Scientist: How does the starting minibinder sit on its target, gluconokinase?

The target sequence is MMAKTAQQPVLVIMGVSGSGKSTVAGVLAGKLGWDLAEGDDLHPEANVAKMHSGQALSDEDRWPWLGIISDWIREHVDAGTPAIITCSALKKKYRDVLRGEGVVFVFLQGSKDKISDRLASRHGHFMPPSLLESQFDALEEPTQDENYISLCVSASPAEEADEVIERLGLRPVGAGTEATAS

The starting binder is PKTRRERILQEMAEVQEDARLNWYGAPDILFELEPNDPGDLVLQAQVRESIEFQEAATIRRMAELRELLAQ

Structure prediction before any mutation:
């Protein structure tokens, strides 16, 4: 007898800055009891130093970081251990490094206006329009040949997490099953 | 339901986590910019200003919450 849950996916929560990747990922991980990583926590120290000084990353900085995320994903897929990781993954060439058997991208989709409004409602948060615009300028939305689902950012994080669980047929831990009804 | 003290402690934890996650929102932006492009140098300066603004707002909010907790 083959257990259906023995092949649990690794979810890559993607989207522009301000789309709520970490919040949705955290709610998902709690509901599912899965391992969670923040992709930004995996940057080499040199990258962190550049970003703290406000410097852009170069290709020399980008590809090693994506490789670390890819290794993390592969480790979980190979072990049969379901997991969630955040990564903006705005371009197809970045997603090509991360994609593979057992991987599903979860794209938090929203307009500039919706994301700007969401950011403006948060305490202490400030995002100049030019910075948000640069994110949308970089964004290459997933295409039909990619394994992904899209969620509207206008939903609450709990509702977004429930939609992922429902659309992917995932099984929350016992205490968290109330949101699985459709 | 949570007590007043528990709600204040919960908000303090959320403010700190928001600051960490929002501060790390800057990596998404800096990742896409070209380090030597003149237009992107302007955007890099704006990222630095945004980080500084968010850090200051976090410090102020945490101080407010600490005062509320002491009451």
């Amino acid at each position: 007898m083959m257990a259906k849950t023995a092949q649990q996916p690794v979810l890559v929560i993607m989207g522009v800055s301000g789309s709520g990747k970490s919040t949705v990922a955290g709610v998902l991980a709690g509901k599912l009891g899965w391992d969670l990583a923040e992709g930004d926590d995996l940057h080499p120290e040199a990258n962190v130093a550049k970003m703290h000084s406000g410097q852009a990353l170069s290709d020399e900085d980008r590809w090693p970081w994506l490789g670390i995320i890819s290794d993390w994903i592969r480790e979980h897929v190979d072990a049969g251990t379901p997991a969630i990781i955040t990564c903006s993954a705005l371009k197809k060439k970045y997603r090509d490094v991360l994609r593979g058997e057992g991987v599903v991208f979860v794209f938090l989709q929203g307009s500039k206006d919706k994301i700007s409004d969401r950011l403006a409602s948060r305490h202490g948060h400030f995002m100049p329009p030019s910075l948000l615009e640069s994110q949308f300028d970089a964004l290459e939305e997933p295409t039909q040949d990619e394994n992904y689902i899209s969620l509207c950012v206008s939903a609450s994080p709990a509702e977004e997490a429930d939609e992922v669980i429902e659309r992917l047929g995932l099984r929350p831990v016992g205490a968290g099953t109330e949101a699985t009804a459709s | 339901p949570k007590t007043r003290r528990e709600r204040i402690l919960q908000e303090m934890a959320e403010v700190q986590e928001d600051a960490r996650l929002n501060w790390y929102g800057a990596p998404d932006i800096l990742f896409e910019l070209e380090p030597n492009d003149p237009g992107d140098l302007v955007l890099q300066a704006q990222v630095r200003e945004s980080i500084e603004f968010q850090e200051a707002a976090t410090i102020r909010r945490m101080a407010e919450l600490r005062e509320l907790l002491a009451q």

Colleague: Structures and binding effects here are inferred by computation, not observed. The binder uses two helices and their connecting loop. The first helix reaches target residues including S17, M51, W65 and R122, the loop meets the target's R62, and the second helix lies along the target's F126, S130 and L131. Each mutant is compared with the parent, the best design so far.

Scientist: Describe the change in predicted affinity from D18->E + E34->V.

Colleague: It falls sharply. The parent's D18 and E34 form salt bridges with the target's R122 and R62, respectively. Glutamate lengthens one acid and valine removes the other, but the mutant's pose is uncertain and neither mutation can be singled out.

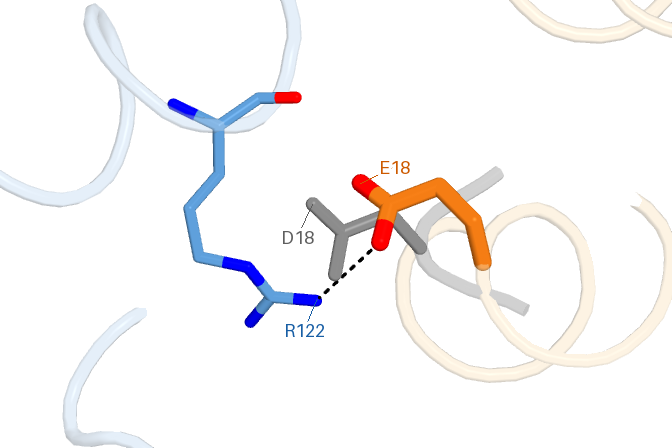
D18->E near the target's R122, with the old side chain gray, the new one orange and target residues blue. In every panel, a dashed line is a polar contact in that particular model; some don't hold up in repeat predictions, and the text doesn't count them.

Scientist: Is F31->Y expected to bind less well than the parent?

Colleague: Yes, much weaker binding is predicted. In the first helix, F31 nestles among the target's L57, R62, W65, L66 and Y94. No reliable pose emerges with tyrosine, whose hydroxyl may be hard to accommodate in this largely hydrophobic pocket.

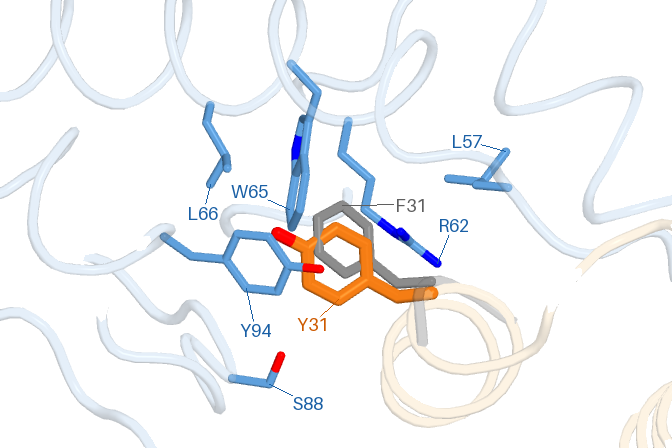
F31->Y with the target's L57, R62, W65, L66, S88 and Y94.

Scientist: Would D18->Y + L43->V be a step backward?

Colleague: Yes, predicted binding worsens. Tyrosine cannot make D18's salt bridge, and valine has less reach than L43, which rests against the target's S130 and L131 from the second helix. Either could matter, and the pose is unresolved.

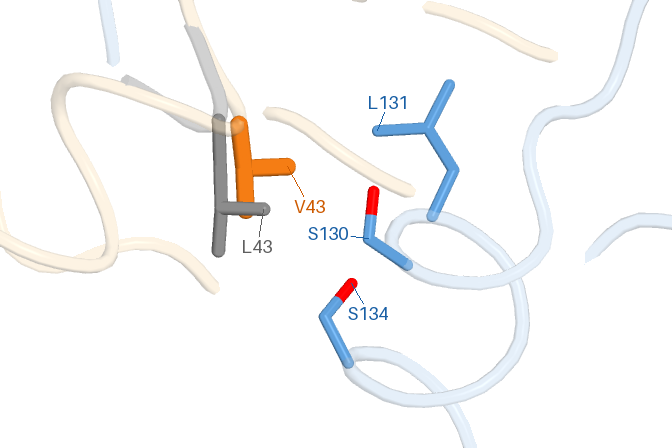
L43->V with the target's S130, L131 and S134.

Scientist: What does L30->F do to predicted affinity?

Colleague: It drops steeply. The binder's L30 fits against the target's M51, G54, Q55 and A56. A rigid ring may be too bulky there, though no dependable structure confirms that.

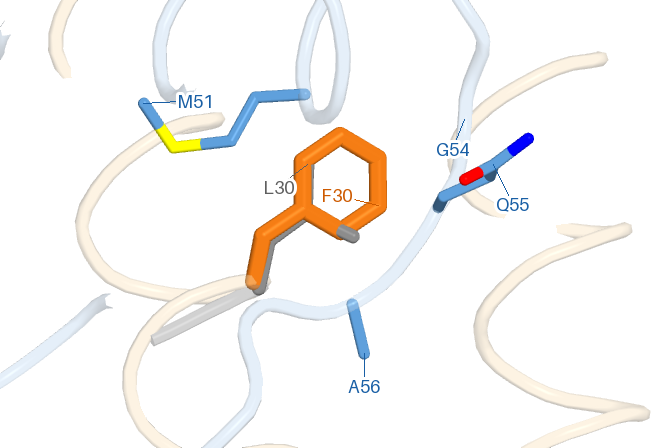
L30->F with the target's M51, G54, Q55 and A56.

Scientist: Would one expect F31->W to bind less well?

Colleague: Yes, weaker binding is expected, though the loss is smaller than with tyrosine. The placement is again uncertain. Tryptophan preserves aromatic character, but may outgrow the pocket that phenylalanine fills.

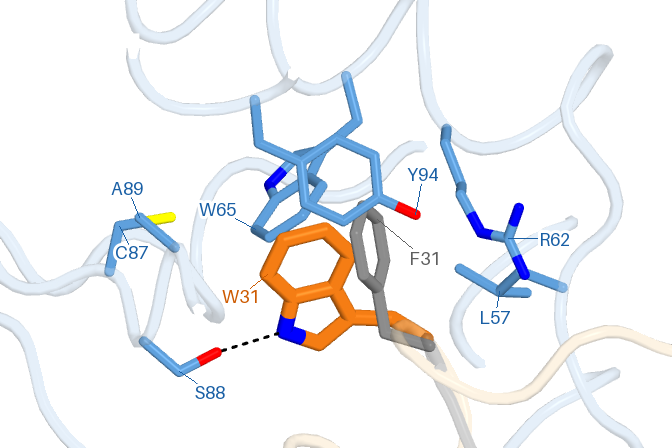
F31->W with target residues including L57, R62, W65 and Y94.

Scientist: Is Q46->W a step backward?

Colleague: Yes, a big one in the predictions. The second helix's Q46 hydrogen-bonds to the target's S130 and touches L131. The mutant cannot be placed reliably; perhaps the large indole disrupts that polar fit.

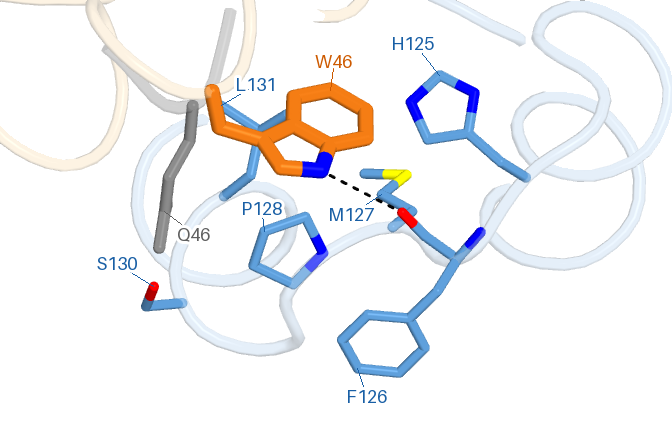
Q46->W with target residues including F126, P128, S130 and L131.

Scientist: Describe the predicted effect of F31->N + L33->Q.

Colleague: Affinity is predicted to fall a long way, and no clear pose emerges. Asparagine takes away the pocket-filling ring. The binder's loop residue L33 bonds to the target's R62 through its backbone, which glutamine could also do. That makes the missing ring my suspect, but this pair cannot prove it.

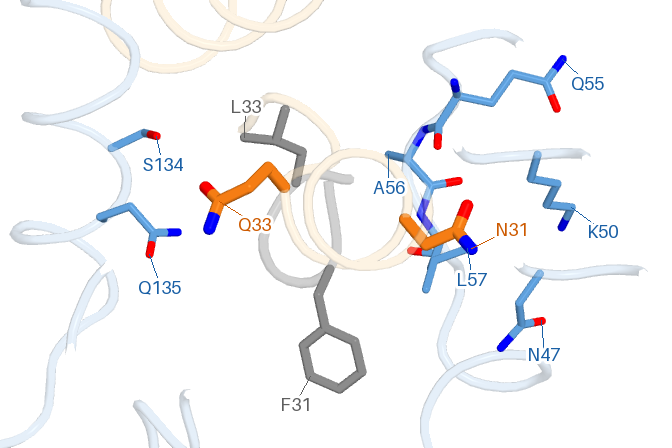
F31->N + L33->Q laid onto the parent's pose, with target residues including Q55, A56 and L57.

Scientist: Is D28->L + L30->S predicted to bind less well than the parent?

Colleague: Yes, far weaker binding is predicted. The parent's D28 forms a salt bridge with the target's K21, although it also lies near the like-charged D40. Leucine removes both the attraction and the repulsion, while serine gives up L30's hydrophobic bulk. With the pose in doubt, their shares remain unknown.

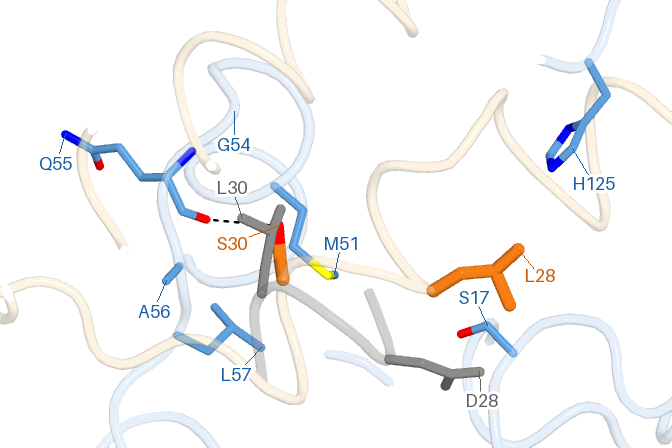
D28->L + L30->S with target residues including S17, M51, G54 and A56.

Scientist: Would N22->A set the binder back?

Colleague: No, the prediction is more like standing still, and the parent stays. In the first helix, N22 touches and hydrogen-bonds to the target's H125. Alanine makes no consistent contact, so that interaction seems dispensable.

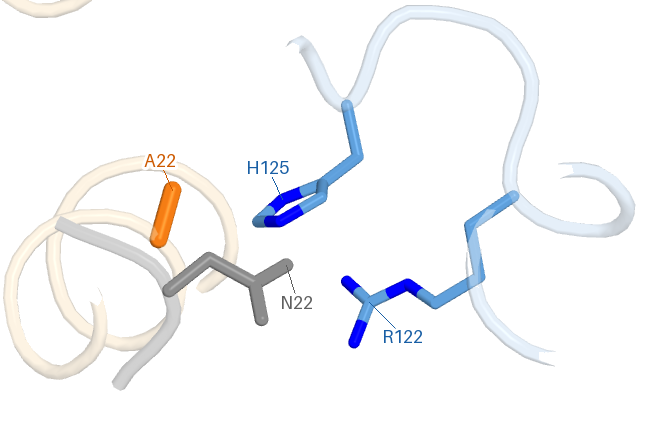
N22->A with the target's R122 and H125.

Scientist: How does predicted affinity respond to E34->D?

Colleague: It falls heavily, leaving no trustworthy pose. Aspartate keeps the charge but is one carbon shorter, so the binder's loop may need glutamate's reach to pair with the target's R62.

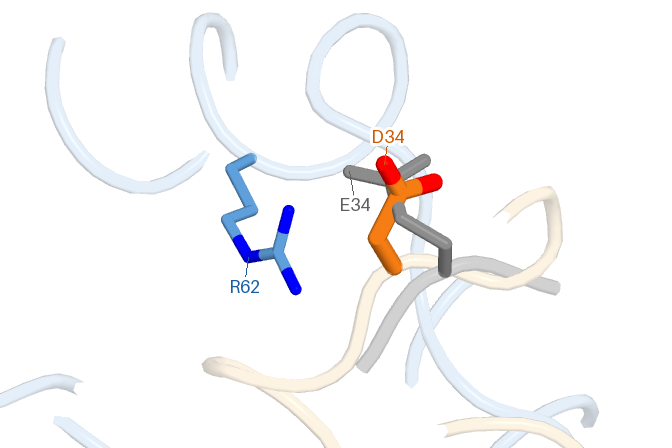
E34->D with the target's R62.

Scientist: Would one expect I29->K to bind less well?

Colleague: Yes, much weaker binding is expected. The first helix's I29 lies against the target's M127, L131 and Q135. Lysine would bring a charge into a mostly nonpolar patch, a plausible cost, though its position is unclear.

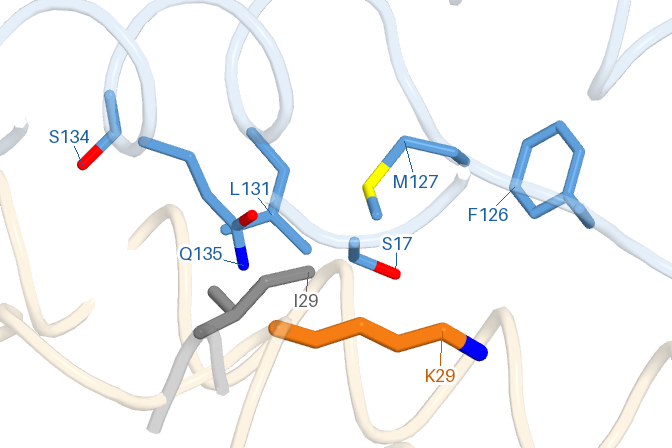
I29->K with target residues including M127, L131 and Q135.

Scientist: Would G25->D be a step backward?

Colleague: No, it is a large predicted step forward, and this mutant becomes the parent. Glycine, in the first helix, offers only a backbone hydrogen bond to the target's S17. Aspartate hydrogen-bonds to the target's S17 and H125, touches M127 and forms a salt bridge with R122, so it seems to fill an unused polar site. The binder's V15 and D18 also gain contacts with the target's H123, while its L30 loses a backbone bond to the target's L57.

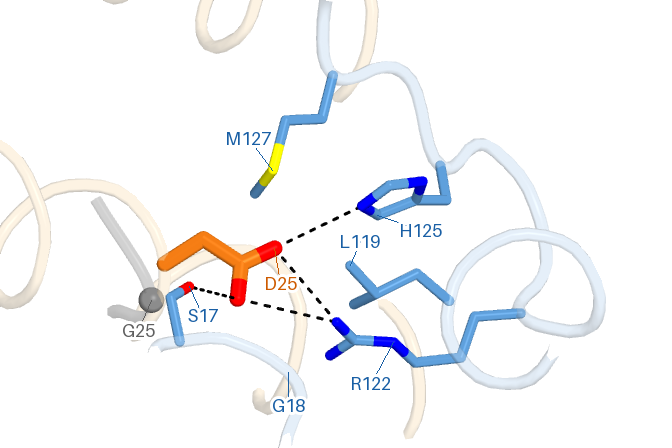
G25->D with the target's S17, G18, L119, R122, H125 and M127.

Scientist: Describe the change in predicted affinity from D25->Y.

Colleague: It falls. Tyrosine touches the target's G18, L119, H125 and M127, but lacks aspartate's salt bridge and hydrogen bonds. The binder's R20 also loses a salt bridge to the target's E38. Bulk appears a poor substitute for charge here.

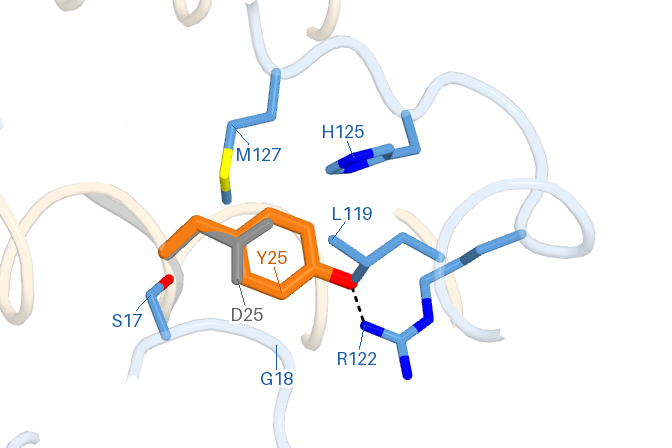
D25->Y with the target's S17, G18, L119, R122, H125 and M127.

Scientist: Is D25->T + F31->Y expected to bind less well?

Colleague: Yes, far weaker binding is expected. Of aspartate's contacts, threonine keeps only the target's M127. Tyrosine hydrogen-bonds to the backbone of the target's A89 but loses L66, and the binder's E32 loses its salt bridge with the target's K91. Both mutations may contribute, and F31->Y is already costly alone in the starting design.

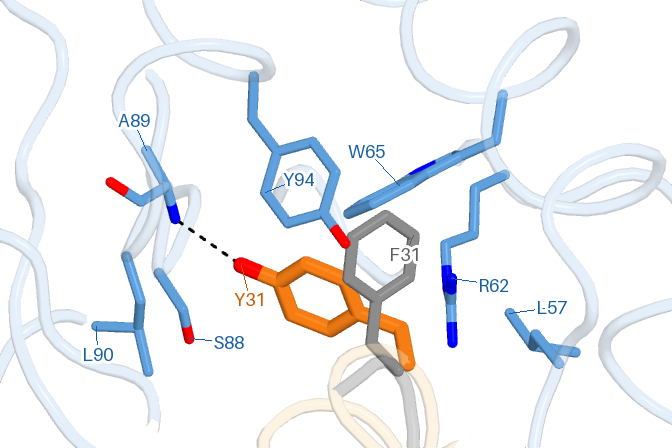
F31->Y with target residues including L57, R62, W65, A89 and Y94.

Scientist: Is I51->M a step backward?

Colleague: No, predicted binding stays about level, so the parent is retained. Either side chain meets the target's H52 from the second helix. Elsewhere, contacts with the target's H43 and G54 appear while some with R122, H123 and H125 go, perhaps balancing out.

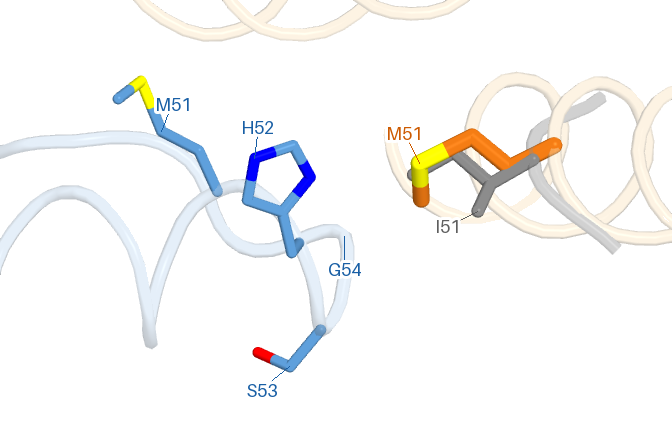
I51->M with the target's M51, H52, S53 and G54.

Scientist: What happens to predicted affinity with P27->M + F53->K?

Colleague: It rises, and both mutations are kept. In the first helix, methionine retains proline's contacts with the target's D40 and M51 and adds H43. In the second, lysine lies against the target's F126, as phenylalanine does. Smaller contacts shift elsewhere. Methionine's reach may help, but neither mutation can take the credit alone.

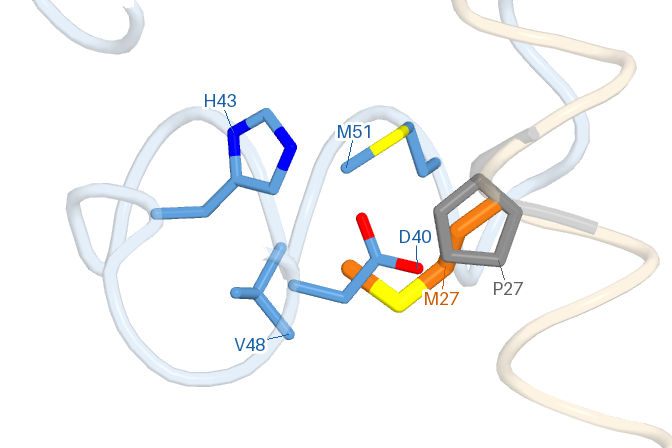
P27->M with the target's D40, H43, V48 and M51.

Scientist: Which design comes out best overall?

Colleague: The one carrying G25->D + P27->M + F53->K. It has a confidently modelled interface and is predicted to bind far better than the start.

Its sequence is PKTRRERILQEMAEVQEDARLNWYDAMDILFELEPNDPGDLVLQAQVRESIEKQEAATIRRMAELRELLAQ

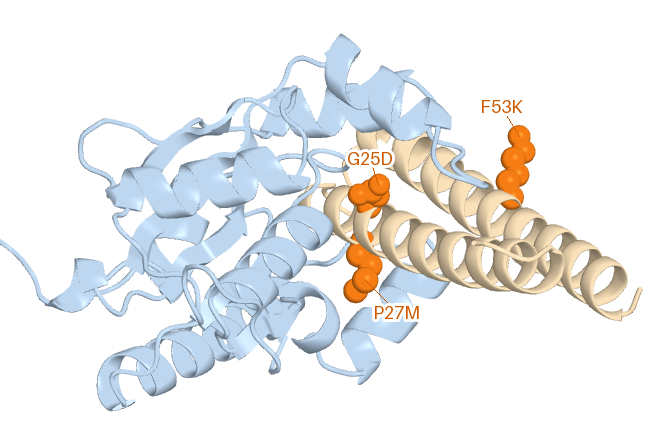
The final complex, with the target pale blue, the binder pale orange and side chains that differ from the start as orange spheres.

Scientist: So what does this target want from a binder?

Colleague: The predictions favor a close hydrophobic fit flanked by well-placed acids. On the binder, they favor phenylalanine at 31 for the target's W65 pocket, leucine at 30 against its M51, and isoleucine at 29 against its M127 and L131. Aspartate at 25 suits the target's R122, glutamate at 34 its R62, and glutamine at 46 its S130. Methionine at 27 with lysine at 53 is favored as a pair, while the case for keeping the binder's D18, D28 and L43 rests only on combined mutations. Binder positions 22 and 51 look more forgiving. The predictions argue against larger rings at 30, 31 or 46, a positive charge at 29, a shorter acid at 34, and giving up the acid at 25.